The target is cyclohexyl-isocyanide hydratase from the Terrabacteria group, possibly a single domain of it: MDIRRLTSEDAVSYRALRLRSLQENPEAFLVTYDSEVSKPIEEIQHKLQPSSKRFTLGCFDKQELVGMVTFVREQHLKTIHKGNIYAMYVSPSCRGQKIGKALMKELVQRASVLEGLEQIGLTVISENRAAKQLYISLGFTVCGLEKNALKYEGQYWDEEKMVLELD

The starting binder was a nanobody, numbered here sequentially along its chain: EVQLVESGGGLVQPGGSLRLSCAASGRDVDLSDMGWFRQAPGKGRELVASISGFDGRTYYPDSVEGRFTISRDNAKRMVYLQMNSLRAEDTAVYYCAAESVYDREGNFVYWGQGTQVTVSS

Modelled complex:
Amino acid sequence: MDIRRLTSEDAVSYRALRLRSLQENPEAFLVTYDSEVSKPIEEIQHKLQPSSKRFTLGCFDKQELVGMVTFVREQHLKTIHKGNIYAMYVSPSCRGQKIGKALMKELVQRASVLEGLEQIGLTVISENRAAKQLYISLGFTVCGLEKNALKYEGQYWDEEKMVLELD
Amino acid sequence: EVQLVESGGGLVQPGGSLRLSCAASGRDVDLSDMGWFRQAPGKGRELVASISGFDGRTYYPDSVEGRFTISRDNAKRMVYLQMNSLRAEDTAVYYCAAESVYDREGNFVYWGQGTQVTVSS
């Protein structure tokens, strides 16, 4: 298992894993399968280029991308001390191997050396106990609840906001 | 709301140059990543240039690398695409697009109406 930053060369693998995550758990993500499948590959290549604002980590099992997570820095002057985690996913065939924890640890380590960053935030569906326990084990704490944050196919899901303070 | 208006399209001979302009207005647009997309008849839309609102880094796919240059002037609220060494296959409608600074995924969500570029002898 190898964890590294993705680049534009990983766009095809990234899209395949991303589409799989949206088919398996559409309620876990804000983005829909249809919107993602229609994106031109060049837009994904742009998104994957590492920058001071955004980076995506991937976990590889013998050259196969099996897990991913994205960090994005807040851009406004009053919030630039914060960043957020999006698009956390681990392939079902690799669950139970602590890949999610390894990805999050690597992300936090890389984010911790960014100048001026003080907080890392994320949102998680309230019913996703496994993800919440993982984030708690890494020092994240719940700081908010948004009831009925997502509506899909006539069903509602609550979201919890979690924050990790750095330093 | 972000609004984007493209201009500068037209007819140009192969090997020629053209500069597209995008007037961008709206809340926080100077912080947004901006991109130029194009769509030829019967083809999907493709990104041909982007520029970060955060650090100014640019991206170009191989098909236009070395020929196209994106730039922005935040004081004038303008984004530009300089297109050099134009080829027939560059014929398309060109769109200016912007990411929302509030989008969790960083998607391009604001779009202009497009400007036609035709490369023909």
């Amino acid at each position: 298992m190898d964890i590294r930053r993705l680049t534009s060369e990983d766009a095809v693998s990234y899209r395949a894993l991303r589409l799989r995550s949206l088919q398996e758990n559409p309620e876990a993500f804000l983005v829909t399968y249809d919107s993602e499948v229609s994106k031109p590959i060049e837009e994904i290549q742009h998104k994957l280029q590492p920058s001071s604002k955004r980076f995506t980590l991937g976990c590889f099992d013998k050259q196969e991308l099996v897990g991913m997570v994205t960090f994005v820095r807040e851009q406004h002057l009053k919030t630039i001390h914060k960043g957020n985690i999006y698009a956390m996913y681990v392939s079902p065939s690799c669950r139970g191997q602590k890949i999610g924890k390894a990805l999050m640890k690597e992300l936090v380590q890389r984010a911790s050396v960014l100048e001026g960053l003080e907080q890392i935030g994320l949102t998680v569906i309230s019913e996703n106990r496994a993800a919440k326990q993982l984030y708690i084990s890494l020092g994240f704490t719940v700081c908010g609840l948004e009831k009925n944050a997502l509506k899909y196919e006539g069903q509602y899901w609550d979201e919890e906001k979690m924050v990790l303070e750095l330093d | 709301e972000v609004q984007l208006v493209e201009s500068g399209g037209g007819l140009v001979q192969p090997g020629g140059s053209l500069r597209l302009s995008c007037a961008a207005s709206g809340r926080d647009v100077d912080l947004s990543d901006m991109g130029w997309f194009r769509q030829a008849p019967g083809k999907g839309r493709e990104l041909v240039a982007s520029i970060s609102g955060f650090d100014g880094r640019t991206y170009y796919p191989d098909s236009v690398e070395g020929r196209f240059t994106i730039s922005r002037d935040n004081a004038k609220r303008m984004v530009y695409l300089q297109m050099n060494s134009l080829r027939a296959e560059d014929t398309a409608v060109y769109y200016c697009a912007a990411e929302s600074v509030y989008d969790r995924e960083g998607n391009f969500v604001y779009w202009g109406q497009g400007t036609q570029v035709t490369v023909s002898s």

The site spanned a helical stretch of the target around E42, E43 and H46, loops carrying S52, K53, Q75 and H76, and strands carrying V72, N84 and Y86. Every structure and binding effect described here was computed, and none was measured in a laboratory. Each mutant was compared with the baseline, the best design up to that point. Replaced residues are always the nanobody's, and the partners they touch are the target's.

The first mutant combined L31F in CDR1 with V101N and F108R in CDR3. L31 and V101 had rested against H76, and F108 against E43 and H46. It ranked far lower, and the prediction gave no reliable placement on the target. Disturbing nonpolar contacts at both histidines may have been too costly.

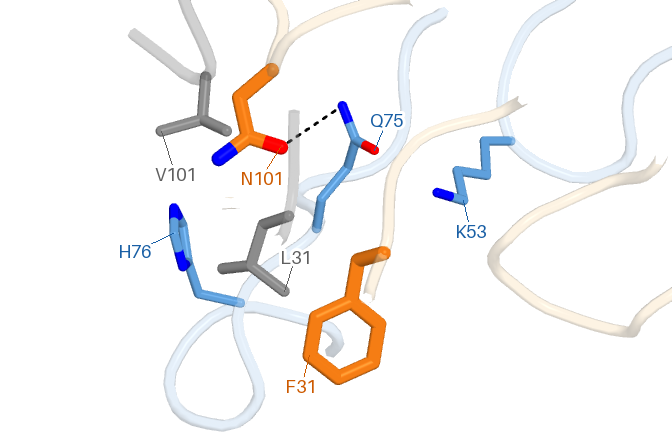
V101N and L31F near the target's K53, Q75 and H76, with old side chains gray, new ones orange and target residues blue. The close-ups each come from a single predicted structure, whose polar contacts are dashed; the text follows the consensus of the predictions, so the two can differ.

Next came D33P, D55S and Y59N. D33 had hydrogen-bonded to H46 and formed a salt bridge with K53. In CDR2, D55 had bonded to S52, while Y59 lay along Q45, H46 and Q49. This mutant came out far behind in the prediction, with no settled binding mode. Proline cannot mimic a carboxylate, and asparagine covers much less helix than tyrosine, so either could have contributed.

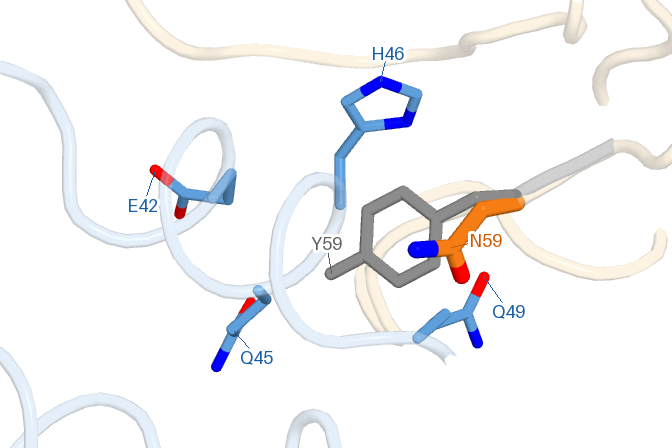
Y59N, overlaid on the baseline's pose, beside the target's E42, Q45, H46 and Q49.

Y59S was then paired with R104E and N107K in CDR3, where R104 had leaned on Y86 and N107 had hydrogen-bonded to K39. The combination was expected to hurt badly, and its position was uncertain. Besides removing the tyrosine ring, it put a lysine where the target offered another lysine, a plausible repulsion.

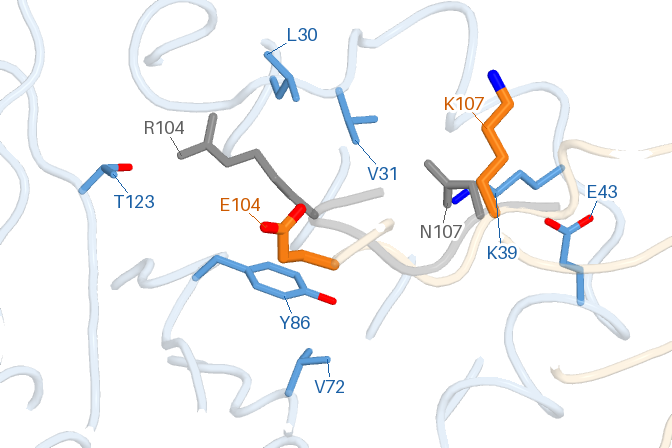
R104E and N107K with the target's K39, E43 and Y86.

N107K appeared again with D55Q and E105L, altering the partners of K39, S52 and R18. E105 had formed a salt bridge with that arginine and touched V31. The mutant ranked far lower and could not be placed reliably. Trading an acid for leucine while adding lysine probably suited this basic patch poorly.

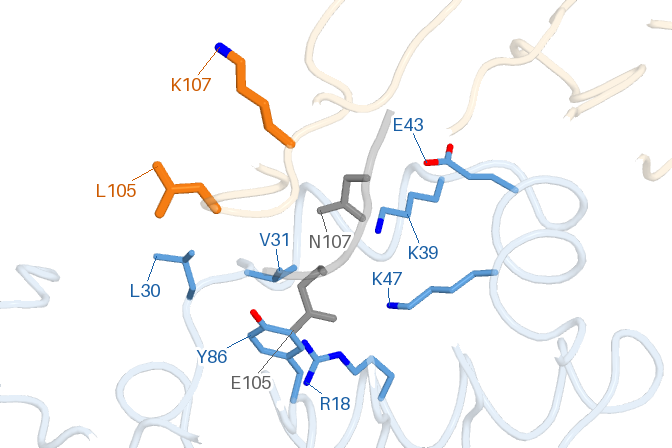
E105L and N107K, overlaid on the baseline's pose, near the target's R18, V31 and K39.

Another mutant carried D33P, D55G and T58E. The two aspartates had engaged H46, K53 and S52, while T58 had no lasting partner. It fell far behind in the prediction, leaving no trustworthy contacts. Losing two polar anchors together was a possible cause.

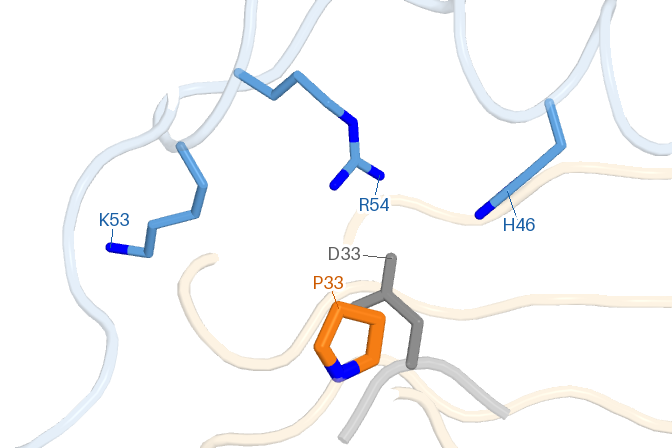
D33P beside the target's H46, K53 and R54.

D28E, F54L and F108Q followed. D28 had bonded to H76, F54 had lain against S52, K53, R73 and I80, and F108 had covered E43 and H46. These replacements were expected to hurt substantially, and no clear arrangement emerged. Removing two aromatic rings may have sacrificed too much contact surface.

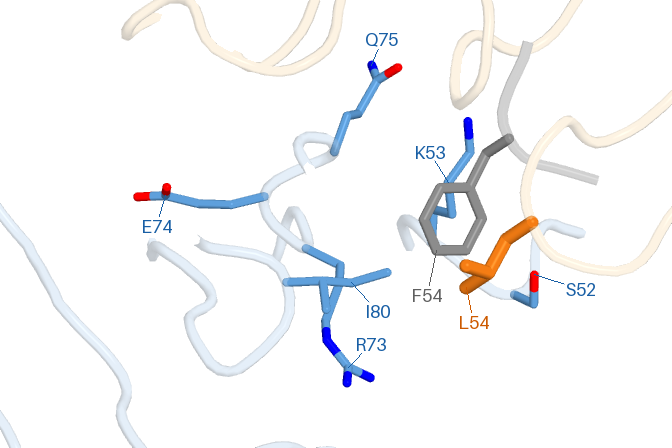
F54L among the target's S52, K53, R73 and I80.

D28G and V101L changed two neighbors of H76, while R104E changed the residue against Y86. This mutant ranked lower, though less drastically than the earlier ones. Its placement was also doubtful, so contacts could not explain the result.

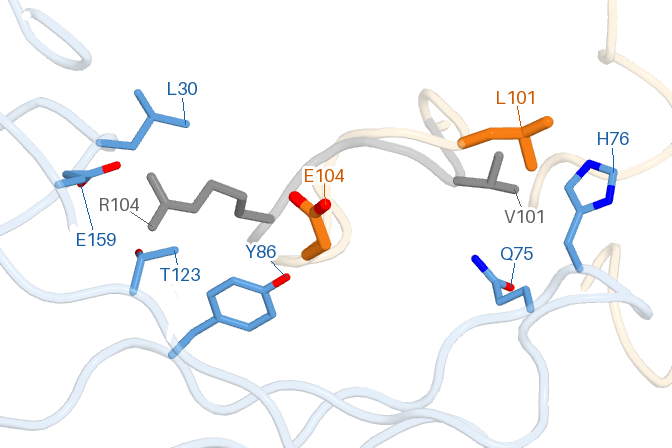
R104E and V101L with the target's Q75, H76 and Y86.

R104K, E105D and N107S altered the CDR3 residues that had met Y86, R18 and V31, and K39, respectively. The mutant came out ahead in the prediction and became the baseline, carrying all three forward. K104 lay against N84 and made a backbone hydrogen bond to Y86. D105 formed salt bridges with both R18 and K39, despite sitting near the acidic E36, and S107 kept the bond to K39. Smaller side chains with unchanged charges may have let the loop sit closer, although none was tested alone.

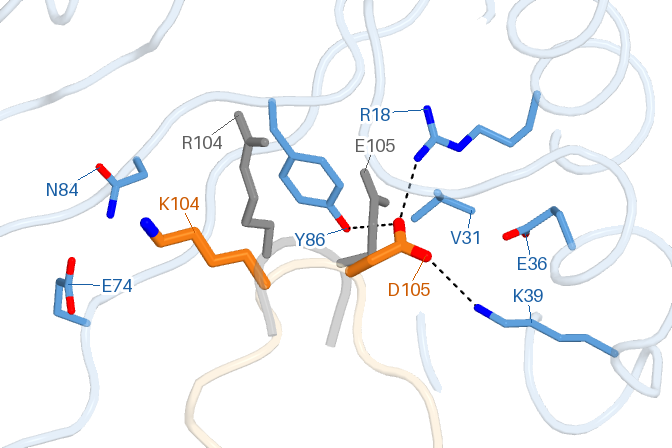
E105D and R104K with the target's R18, E36, K39, N84 and Y86.

K104Y and D105R then replaced the lysine against N84 and the aspartate between R18 and K39. The pair ranked far lower, without a dependable structure for the complex. An arginine facing two positive charges was a likely liability.

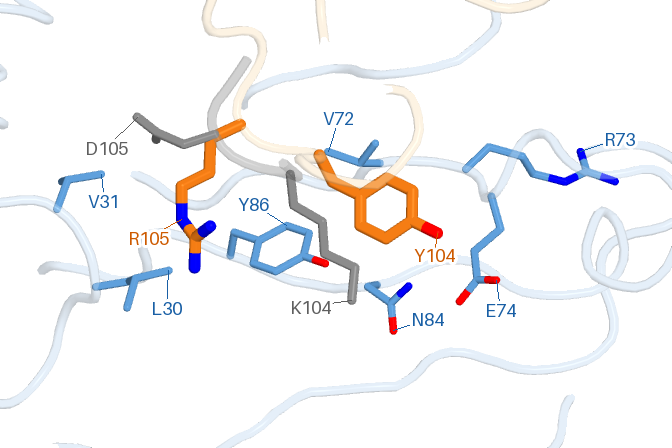
D105R and K104Y near the target's V31, V72, N84 and Y86.

D33N and K104R changed the partner of H46 and K53 and the lysine beside N84 and Y86. Although chemically modest, they were expected to hurt greatly, and the nanobody had no convincing placement. The lost charge at 33 or the broader arginine tip at 104 could have been responsible.

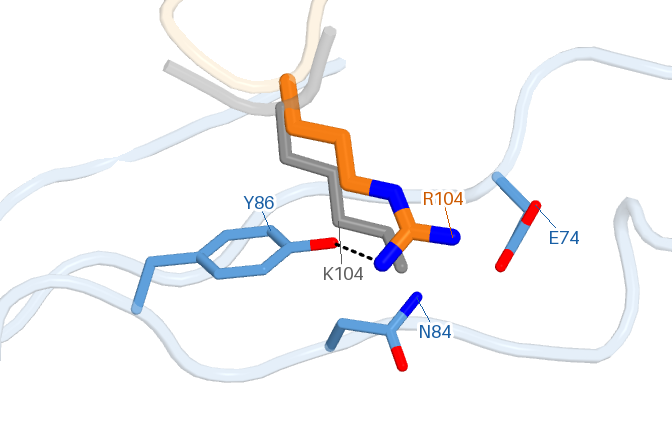
K104R beside the target's E74, N84 and Y86.

The next mutant combined F54R, Y102D and K104L. F54 had touched S52, K53, R73, Q75 and I80, Y102 had rested on H76, and K104 had met N84 and Y86. It ranked higher, and all three replacements entered the baseline. The nanobody's R54 hydrogen-bonded to Q75, including its backbone, and D102 bonded to H76. L104 nestled against V72, N84 and Y86, with a backbone bond to the target's own R54, while D105 gained a salt bridge with K47. Polar pairing on the loop and nonpolar packing on the strands apparently outweighed the loss of the D33 bridge to K53 and the L31 bond to Q75.

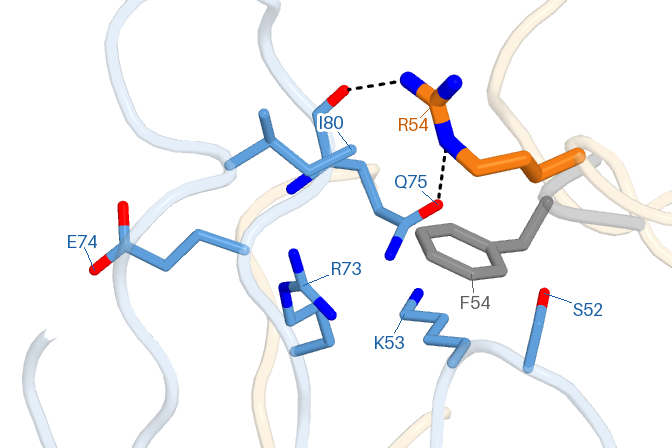
F54R among the target's K53, R73, Q75 and I80.

D30S, D102K and G106F came next. D30 had no regular partner, D102 had bonded to H76, and G106 had only grazed E43 and the target's R54. This mutant finished far behind in the prediction, with its placement unresolved. Reversing the charge beside H76 or crowding the glycine's position might account for that.

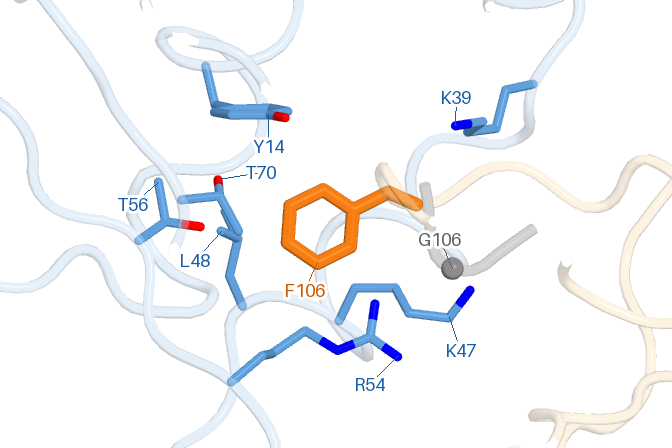
G106F near the target's K39, K47 and R54.

R54Y, R57S and L104Y replaced the arginine bonded to Q75, an arginine that just brushed P50, and the leucine on the strands. The mutant ranked far lower. Y54 lay on S52 and K53 without bonding to Q75, S57 found no steady partner, and D55 lost S52. Y104 touched only Y86, suggesting that its ring fitted the strands less well than leucine.

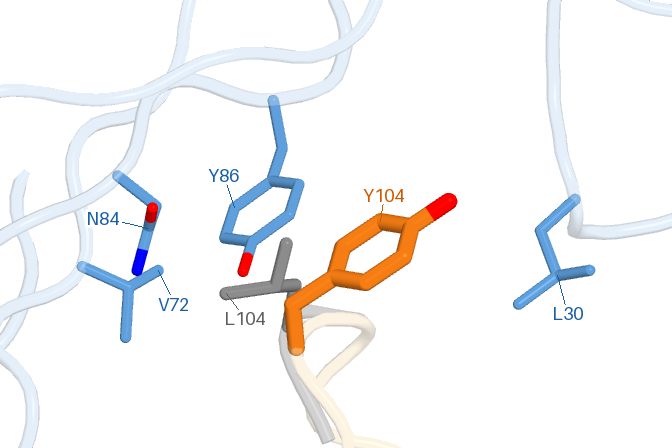
L104Y beside the target's V72, N84 and Y86.

R54F and L104R restored two starting residues, in place of the partners of Q75 and of V72, N84 and Y86. The reversal was expected to hurt considerably. F54 touched Q75 but could not hydrogen-bond to it, and R104 reached only Y86. The D55 bond to S52 and the D102 bond to H76 also vanished, so the cost probably spread beyond the replaced positions.

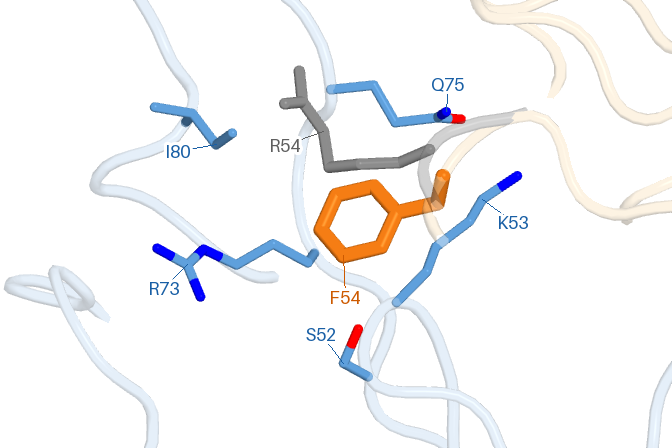
R54F with the target's S52, K53, Q75 and I80.

R57N and E99D shortened the arginine skimming P50 and the CDR3 glutamate that had engaged H46 and K53. This mutant came out ahead in the prediction, and both replacements were kept. N57 hydrogen-bonded to the P50 backbone, while D99 retained the K53 salt bridge but gave up H46. The shorter side chains may have held their partners with less loss of flexibility, though their contributions could not be separated.

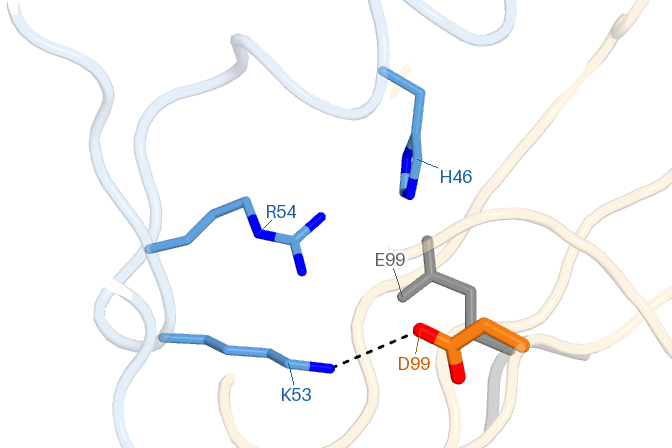
E99D beside the target's H46, K53 and R54.

D33Y, T58N and F108L changed two partners of H46 and a threonine without steady contacts. They ranked far lower, and no credible complex was obtained. Added bulk at 33 and a lost ring at 108 may have disrupted the fit around that histidine.

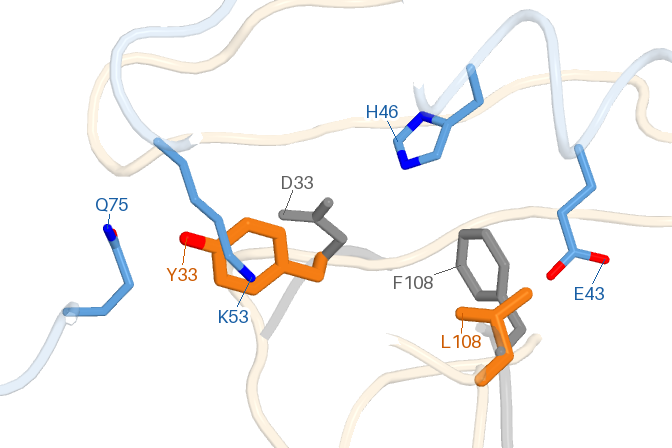
D33Y and F108L, overlaid on the baseline's pose, near the target's E43, H46 and K53.

R54M and L104I replaced the arginine on Q75 and I80 and the leucine on V72, N84 and Y86. The prediction put this mutant far behind. M54 kept the packing but not the hydrogen bonds, and I104 lost N84 and the backbone bond to the target's R54. Elsewhere, F37 lost P40, and Y59 lost E42 and H46, hinting that the whole nanobody had shifted.

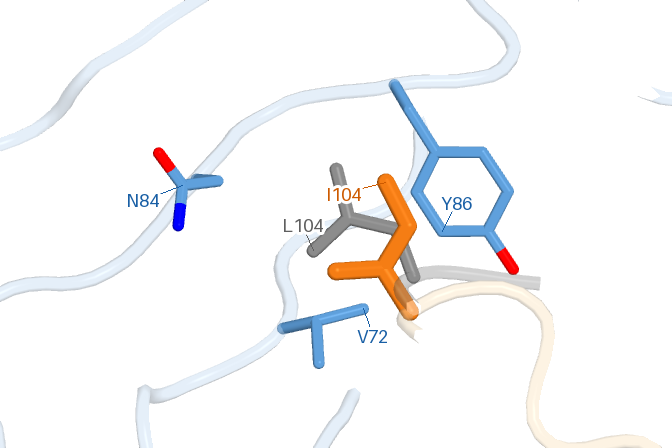
L104I against the target's V72, N84 and Y86.

The best design therefore carried F54R, R57N, E99D, Y102D, R104L, E105D and N107S. It ranked far higher than the start, with a confidently predicted interface: EVQLVESGGGLVQPGGSLRLSCAASGRDVDLSDMGWFRQAPGKGRELVASISGRDGNTYYPDSVEGRFTISRDNAKRMVYLQMNSLRAEDTAVYYCAADSVDDLDGSFVYWGQGTQVTVSS

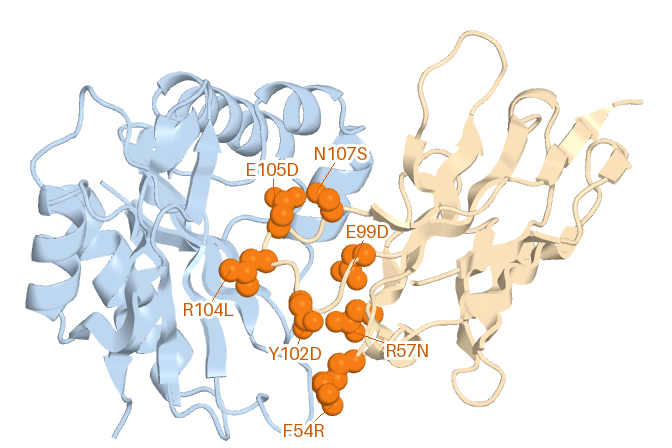
The final complex, with the target pale blue, the nanobody pale orange and the side chains that differ from the start as orange spheres.

What the predictions favored, always through grouped replacements, began with keeping the nanobody's D33, L47, S50, Y59 and F108 around the target's H46, and D55 on S52. They favored arginine at 54 to bond with Q75, and leucine at 104 to cover V72, N84 and Y86. Short acids suited 99, 102 and 105, facing K53, H76, and K39 with K47, respectively. Small polar residues suited 57 and 107, beside P50 and K39. The replacements to avoid, by the same predictions, were positive charges at 102, 105 or 107, bulky rings at 104 or 106, and those that gave up D33 or the aromatic rings at 59 and 108.